# Mutating a nanobody against a DUF1508 protein

The starting design is a 126-residue nanobody that sits against helices and loops of a DUF1508 domain-containing protein from Gammaproteobacteria. Every structure and binding outcome here comes from prediction, and none has been measured.

Target sequence: MASKYKLFKGTDGQYYFSLTAENGERILQSEGYLQKAGAQNGIQSCRAHSPVDWNYKQHQSLSGFWFTLTAVNGQVIGRSEMYVSAAGRDNGIAAVKRCGPFAPVEDLTPASAY

Starting nanobody: DVQLVESGGGLVQAGGSLRVSCAASGRTFSINTMGWFRQAPGKEREFVAAIRWSDGSTYYADSVKGRFTISRDSAKNTVYLQMNSLKPEDTAVYYCAALVVTIDSDTGAITADVYWGQGTQVTVSS

Predicted complex (target, then binder):
Amino acid sequence: MASKYKLFKGTDGQYYFSLTAENGERILQSEGYLQKAGAQNGIQSCRAHSPVDWNYKQHQSLSGFWFTLTAVNGQVIGRSEMYVSAAGRDNGIAAVKRCGPFAPVEDLTPASAY
Amino acid sequence: DVQLVESGGGLVQAGGSLRVSCAASGRTFSINTMGWFRQAPGKEREFVAAIRWSDGSTYYADSVKGRFTISRDSAKNTVYLQMNSLKPEDTAVYYCAALVVTIDSDTGAITADVYWGQGTQVTVSS
């Protein structure tokens, strides 16, 4: 299974992207965007920022471990799932670095009614 | 536009070594990252290795770590993949990829385009 960006419209009417690894696991999830173009720009930002270690912020709490990928202007590009360990979080970061620059986009948003 | 041309593929016995190259031409000044993917018959294209152009940082698939080395010659806009300790499982068409990133200085808008080469065949005999 190849890695993909999935561009989709949520039930709230907003547009999102997610990045999936080669095993189909979601490794990064965007915020919601009011317009499709915003989510498309988010994918472009993810490609550009994903290769660079210092764009990742590592987090932990009593609920587990996660990371965010941030743009140079401080905006959050996307957030990982919750991991049970720091090692899992680190593997997730490695996956985003591997997949983010080159993954093709699967556009799942509603097109025309046809 | 960026054009990518792979070369250096061929037939090699297991345990052997091979080096493939990918030369980029066209609008190459905005190359952000270059990498290698491979596709065996009947399988999906899989990530092999990548190198970030600005600082030379490298990333490898687990299946090739310690055996393959990605490197670059930025003056020639060329990326290399040195493949050592080759196994029959490494048999595939190897594709070069380039991520080209531009940022509009006025708006901050990012354009990130991916370009692919035509591939070069690597065959590892047992």
């Amino acid at each position: 299974m190849a890695s993909k960006y999935k561009l989709f419209k949520g039930t709230d009417g907003q547009y999102y992207f997610s990045l999936t690894a080669e095993n189909g696991e979601r490794i990064l999830q965007s915020e919601g965007y009011l317009q499709k173009a915003g989510a498309q720009n988010g994918i472009q930002s993810c490609r550009a920022h994903s290769p660079v270690d210092w764009n990742y912020k590592q987090h932990q709490s009593l609920s587990g471990f996660w990371f965010t990928l941030t743009a140079v202007n401080g905006q959050v590009i996307g957030r990982s799932e919750m991991y049970v360990s720091a090692a899992g979080r680190d593997n997730g970061i490695a996956a985003v670095k591997r997949c983010g620059p080159f993954a093709p986009v699967e556009d799942l948003t509603p097109a025309s009614a046809y | 536009d960026v054009q990518l041309v792979e070369s250096g593929g061929g037939l090699v016995q297991a345990g052997g070594s091979l080096r493939v190259s990918c030369a980029a031409s066209g609008r190459t000044f905005s190359i952000n990252t270059m990498g290698w993917f491979r596709q065996a018959p009947g399988k999906e294209r899989e990530f092999v290795a990548a190198i970030r152009w600005s600082d030379g940082s490298t990333y490898y698939a687990d299946s090739v770590k310690g055996r393959f080395t990605i490197s670059r010659d930025s003056a020639k806009n060329t990326v290399y993949l040195q493949m050592n300790s080759l196994k029959p499982e490494d048999t595939a068409v190897y594709y070069c990829a380039a991520l080209v990133v531009t940022i509009d200085s006025d708006t901050g808008a990012i354009t990130a385009d991916v370009y692919w080469g035509q591939g070069t065949q690597v065959t590892v005999s047992s």

Residues are numbered sequentially along each chain, not by an antibody scheme. The target's F102, an aromatic loop residue, is surrounded by the nanobody's T33 in CDR1, F37 in the framework, and A97, L99 and V114 in CDR3. CDR3 also lies along the target's helical Q44, S45, R47 and A48, while CDR2 meets its P51, V52 and K97. Framework residues E44 and F47 reach the target's A2 and R98, respectively.

Each mutant is made from, and compared with, the best design so far, called the reference.

## T33A

The nanobody's T33 rests against the target's F102. Would you expect T33A to destabilise the complex?

Yes, the complex is likely much less stable. The mutant cannot be placed reliably on the target, so its contacts are unknown. Alanine may be too small to fill the space beside the ring.

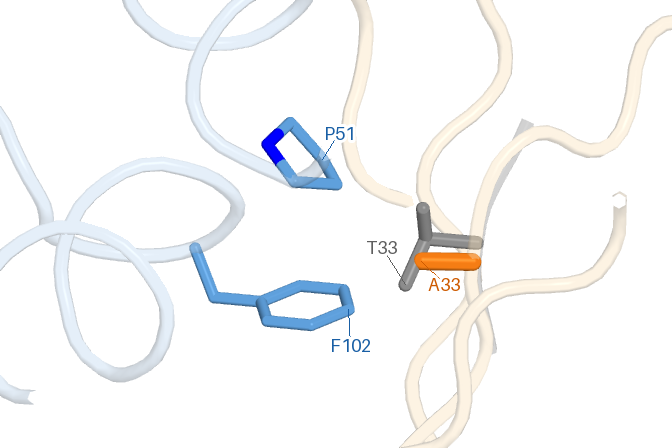
T33A near target P51 and F102, with the old side chain gray, the new one orange and the target's residues blue. Here and below, any dashes link polar atoms that lie close in one sampled model; a bond that most other predictions lack is treated as absent in the text.

## T33I+R52L

T33 touches the target's F102, and R52 in CDR2 lies against the target's P51 and V52. Is T33I+R52L a stronger or weaker binder than the reference?

Stronger, by prediction, and it becomes the reference. I33 reaches target P51 and P101 as well as F102, L52 keeps only P51, and the nanobody's L99 loses touch with F102. Nonpolar side chains plausibly suit this proline-rich patch, though neither mutation can be credited alone.

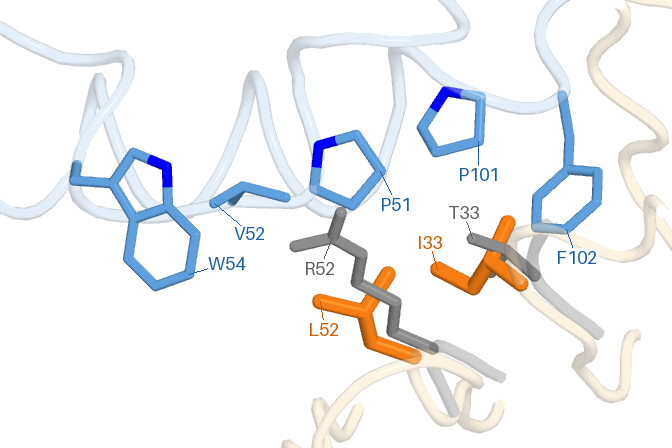
T33I+R52L with target P51, V52, W54, P101 and F102.

## Y59I+V114I

Y59 in CDR2 hydrogen-bonds to the backbone of target P51 and touches K97, while V114 in CDR3 meets target R47 and F102. What happens to binding in Y59I+V114I?

It likely goes up, and both mutations are carried forward. I59 gives up the hydrogen bond but lies along target K97 and R98. I114 keeps valine's partners, and L99 regains target F102. The gain may come from closer packing against that ring or the carbon stretches of lysine and arginine.

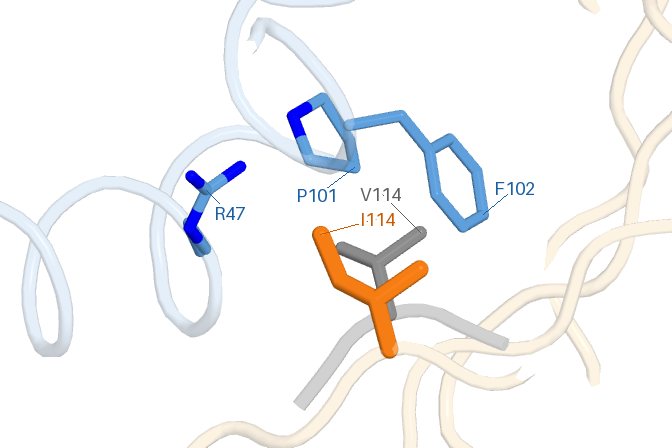
V114I with target R47, P101 and F102.

## A97R+V101G

In CDR3, A97 touches the target's F102 and V101 touches its A48. Does A97R+V101G weaken or strengthen the nanobody's grip?

It is predicted to weaken it greatly, and no dependable bound arrangement emerges. Arginine could crowd the target's ring, while glycine removes a side chain and may loosen the loop. Either or both could be responsible.

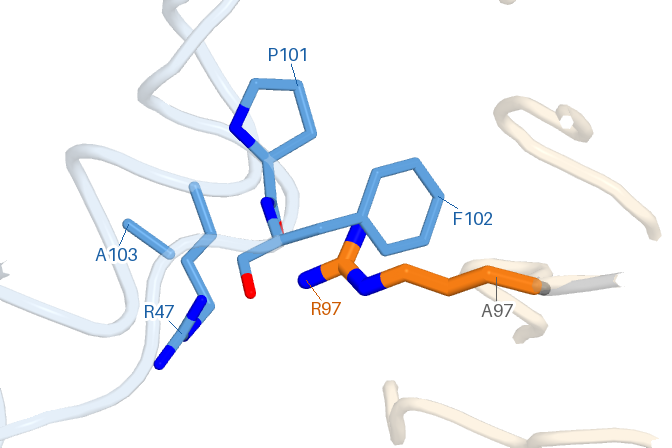
A97R, with the mutant laid onto the earlier design's pose, near target R47, P101, F102 and A103.

## I59L+I110L

The nanobody's I59 contacts target K97 and R98, and I110 in CDR3 contacts target S45. Would you expect I59L+I110L to destabilise the complex?

No, stability likely stays about the same, and the reference stands. L59 keeps only target K97, while L110 shifts to target Q44 and A48. Both swaps preserve size and hydrophobicity, which may be why they are tolerated together.

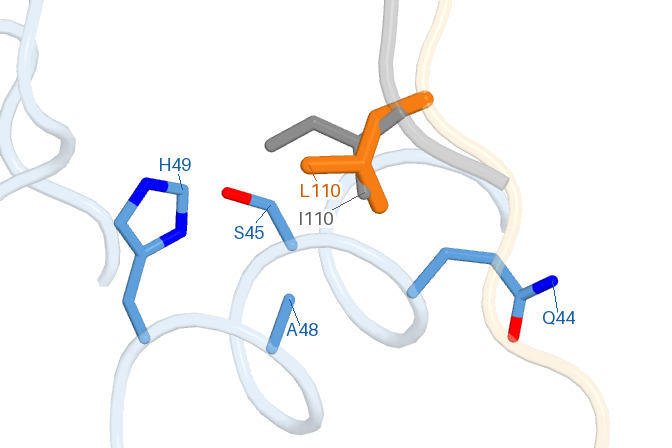
I110L with target Q44, S45, A48 and H49.

## I33F+I59S

I33 sits among the target's P51, P101 and F102, and I59 leans on its K97 and R98. Is I33F+I59S a stronger or weaker binder than the reference?

Much weaker, according to the prediction. F33 touches the same target residues, but S59 makes no lasting contact. Lost packing at position 59 could explain the drop, as could an awkward fit for the larger ring at 33.

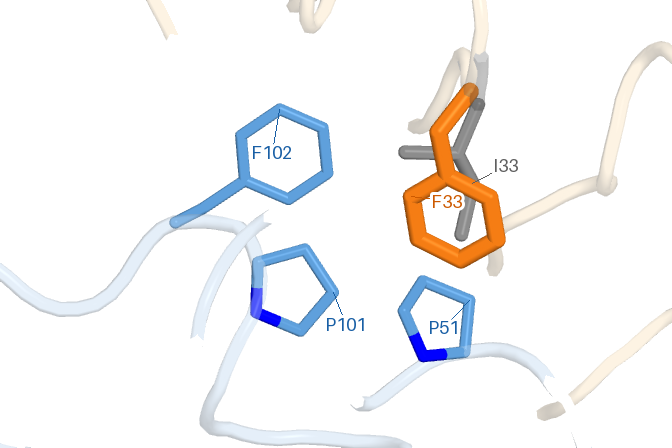
I33F with target P51, P101 and F102.

## L99Y+I114M

In CDR3, L99 contacts target R47, P101 and F102, sharing R47 and F102 with the nanobody's I114. What happens to binding in L99Y+I114M?

It likely falls steeply, and the mutant has no trustworthy placement on the target. A bulky tyrosine and a longer methionine may overfill their shared space, but their effects cannot be separated.

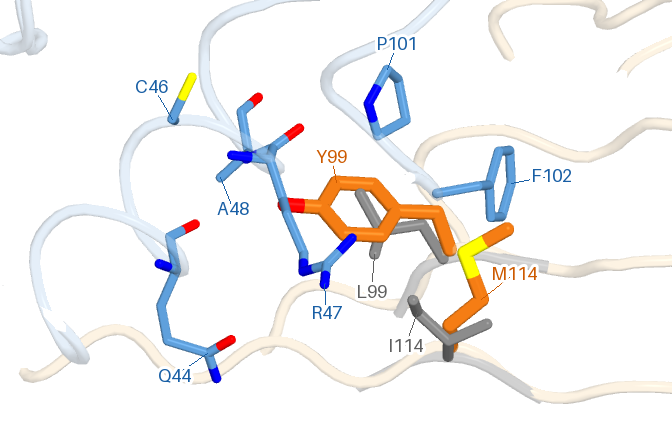
L99Y+I114M, laid onto the earlier design's pose, with target Q44, C46, R47, A48, P101 and F102.

## A98W+L99E

A98 in CDR3 only grazes the target's F102, while its neighbour L99 nestles against target R47, P101 and F102. Does A98W+L99E weaken or strengthen the grip?

The predicted grip is far weaker. W98 still only grazes target F102, and E99 loses that ring while keeping R47 and P101. The nanobody's N32 gains a hydrogen bond to the backbone of target A48, and A112 stops packing against target Q44. A charge in this largely nonpolar spot may be costly even beside an arginine, though tryptophan's bulk could also contribute.

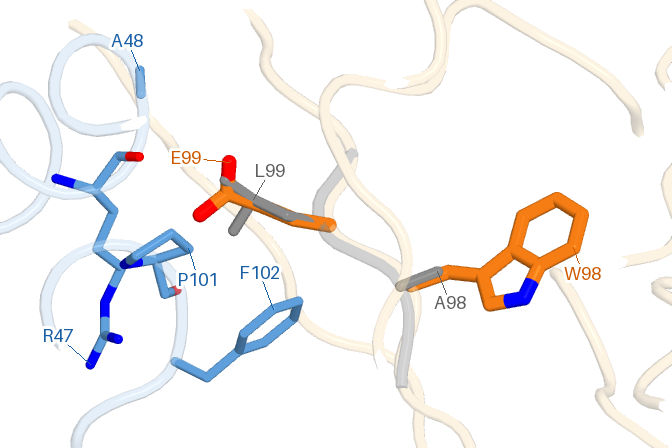
A98W+L99E with target R47, A48, P101 and F102.

## A98M

Here the nanobody's A98, with its glancing contact to target F102, changes alone. Would you expect A98M to destabilise the complex?

No, the complex is likely stabilised, and this mutant becomes the reference. M98 still hardly reaches target F102, while L52 in CDR2 picks up target V52. The local contacts do not explain the gain; methionine might act indirectly by supporting the shape of CDR3.

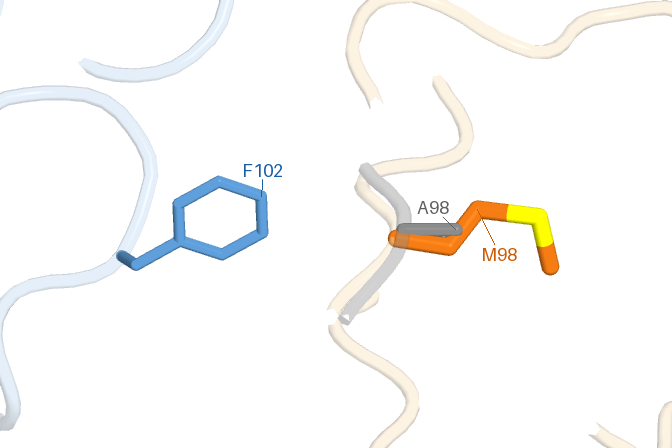
A98M with target F102.

## I114T

The nanobody's I114 lies against target R47 and F102. Is I114T a stronger or weaker binder than the reference?

It is predicted to be weaker. T114 keeps both partners, and the nanobody's W116 now touches F102 too. Threonine is smaller and more polar, so it probably covers the same surface less well.

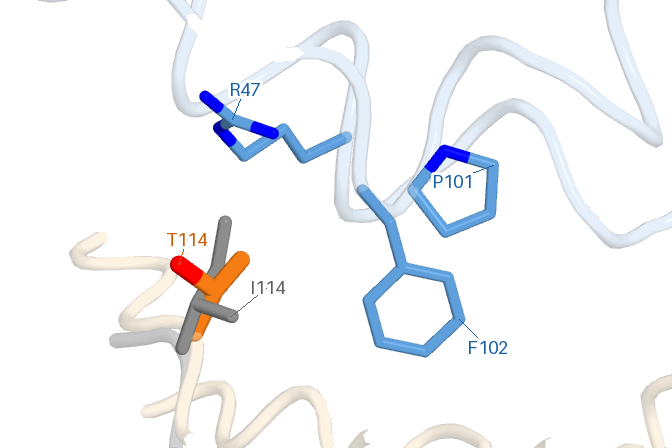
I114T with target R47, P101 and F102.

## I33L

I33 in CDR1 touches the target's P51, P101 and F102. What happens to binding with I33L?

It likely stays put, so isoleucine is kept. L33 has the same partners, while W116 gains target F102 and L52 loses target P51. A medium-sized aliphatic side chain seems to matter more here than where it branches.

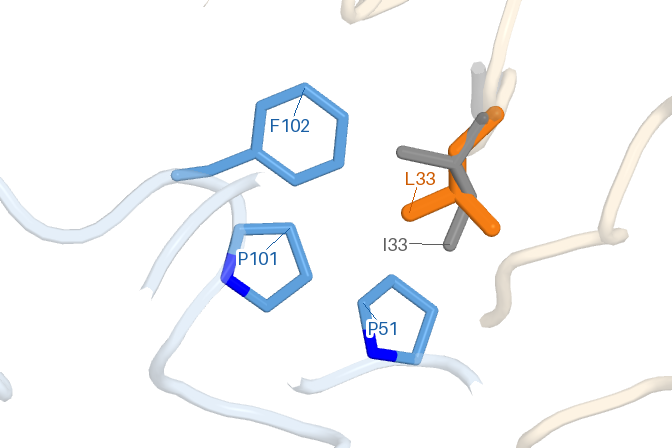
I33L with target P51, P101 and F102.

## I110L

The nanobody's I110, which rests on target S45, now changes on its own. Does I110L weaken or strengthen the grip?

Neither: the modelled grip is essentially unchanged, and the reference stays. L110 again moves to target Q44 and A48, apparently trading one patch of helix for an equally useful one.

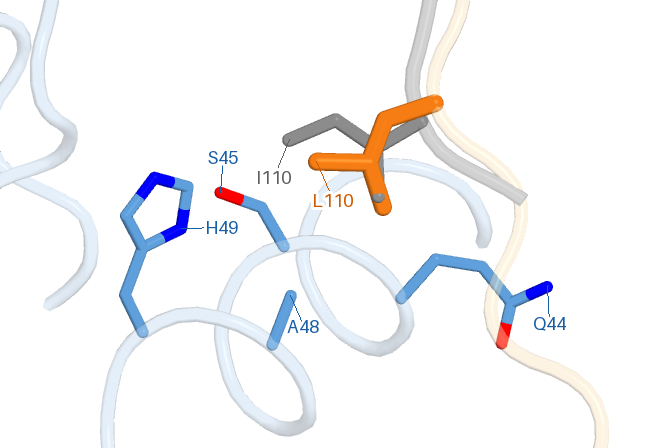
I110L with target Q44, S45, A48 and H49.

## L99I+V101Y

In CDR3, L99 meets target R47, P101 and F102, and V101 meets target A48. Would you expect L99I+V101Y to destabilise the complex?

Yes, likely by a large margin, and how the mutant would sit is uncertain. Isoleucine branches closer to the backbone and may fit leucine's space poorly, or tyrosine may be too large against the helix.

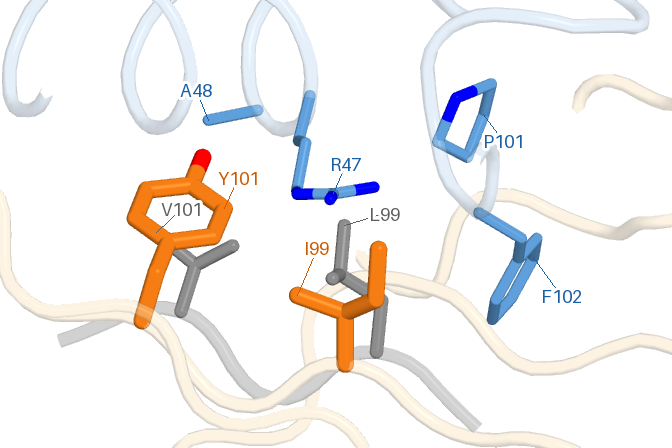
L99I+V101Y with target R47, A48, P101 and F102.

## L99S

The nanobody's L99 bridges the target's helical R47 and its loop residues P101 and F102. Is L99S a stronger or weaker binder than the reference?

Far weaker, the prediction says. S99 keeps only target F102, and A112 no longer packs against target Q44. This single mutation isolates position 99, suggesting that leucine's nonpolar bulk is needed to span helix and loop.

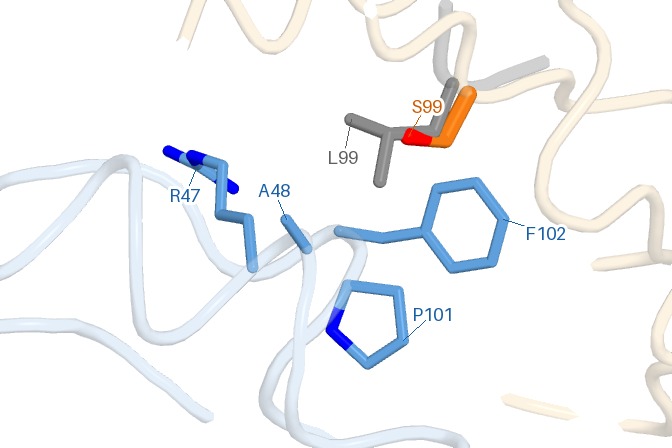
L99S with target R47, A48, P101 and F102.

## I33Y

The nanobody's I33 occupies the patch formed by target P51, P101 and F102. What happens to binding with I33Y?

It likely goes down. Y33 keeps those partners and adds a hydrogen bond to the backbone of target K97, but I110 and A112 lose their packing against target S45 and Q44. The larger ring may nudge CDR3 away from the helix, costing more than the bond returns.

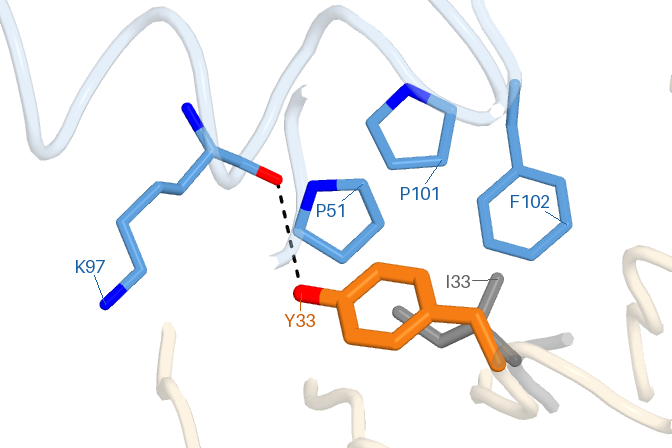
I33Y with target P51, K97, P101 and F102.

## I110V+I114S

In CDR3, I110 contacts target S45, and I114 contacts target R47 and F102. Does I110V+I114S weaken or strengthen the grip?

It is expected to weaken it. V110 touches target Q44 and S45, whereas S114 loses R47 and only brushes F102, which the nanobody's W116 now contacts. Lost packing at 114 is the likelier cause, in line with I114T, although valine's share is unknown.

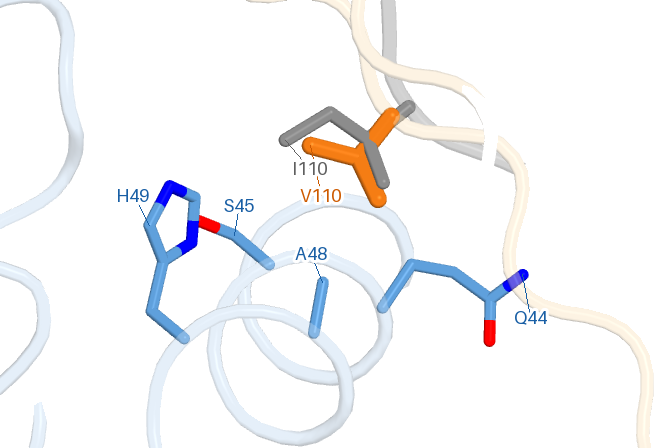
I110V with target Q44, S45, A48 and H49.

## A112W

A112 in CDR3 sits against target Q44 and R47, and its backbone hydrogen-bonds to Q44. Would you expect A112W to destabilise the complex?

Yes, the complex is likely severely destabilised, with no reliable binding geometry. A backbone hydrogen bond requires a close approach, which probably leaves no room for tryptophan.

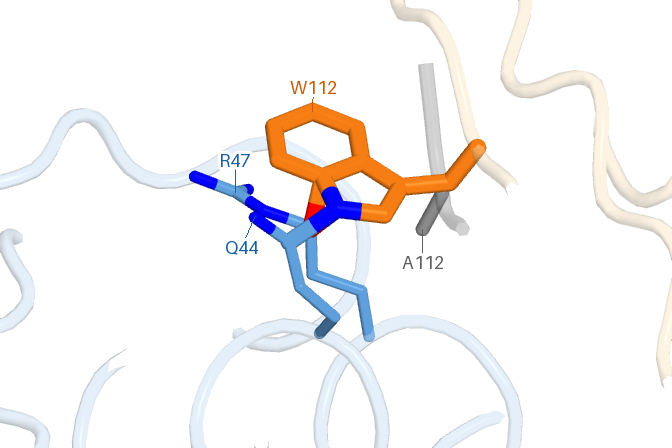
A112W with target Q44 and R47.

## The resulting design

The best design is T33I+R52L+Y59I+A98M+V114I. It is predicted to bind far better than the start, with a confidently modelled interface.

Final nanobody: DVQLVESGGGLVQAGGSLRVSCAASGRTFSINIMGWFRQAPGKEREFVAAILWSDGSTIYADSVKGRFTISRDSAKNTVYLQMNSLKPEDTAVYYCAMLVVTIDSDTGAITADIYWGQGTQVTVSS

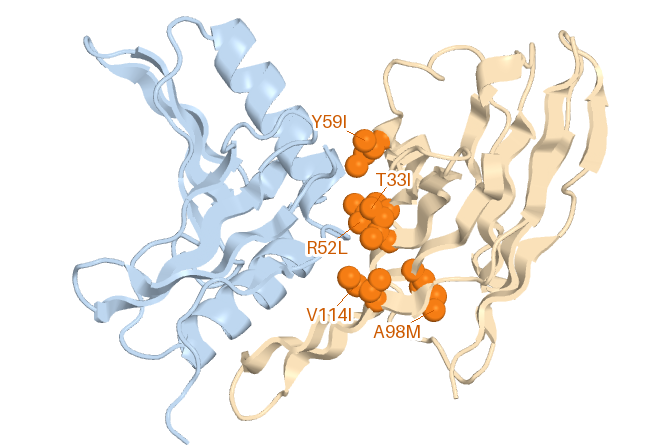
The whole final complex, with the target pale blue, the nanobody pale orange and the side chains that differ from the start as orange spheres.

## What this target wants from a binder

The predictions favor snug, nonpolar packing around the target's F102 and nearby P101, P51 and R47. On the nanobody, that means leucine at 99, isoleucine or leucine at 33, and isoleucine at 114, alongside F37 and A97. In CDR2, L52 and I59 extend the nonpolar surface, though each arrives with another mutation. Methionine is favored over alanine at 98 despite making little contact.

Along the target's helix, the favored design keeps V101 and a small A112 with its backbone hydrogen bond, while position 110 accepts isoleucine or leucine equally.

The predictions argue against small polar residues at 99 and 114, alanine or tyrosine at 33, and tryptophan at 112. Charges at 97 or 99, serine at 59, and glycine or tyrosine at 101 are also suspect, but appear only in double mutants. Overall, predicted binding seems to depend more on well-sized hydrophobic side chains than on extra hydrogen bonds.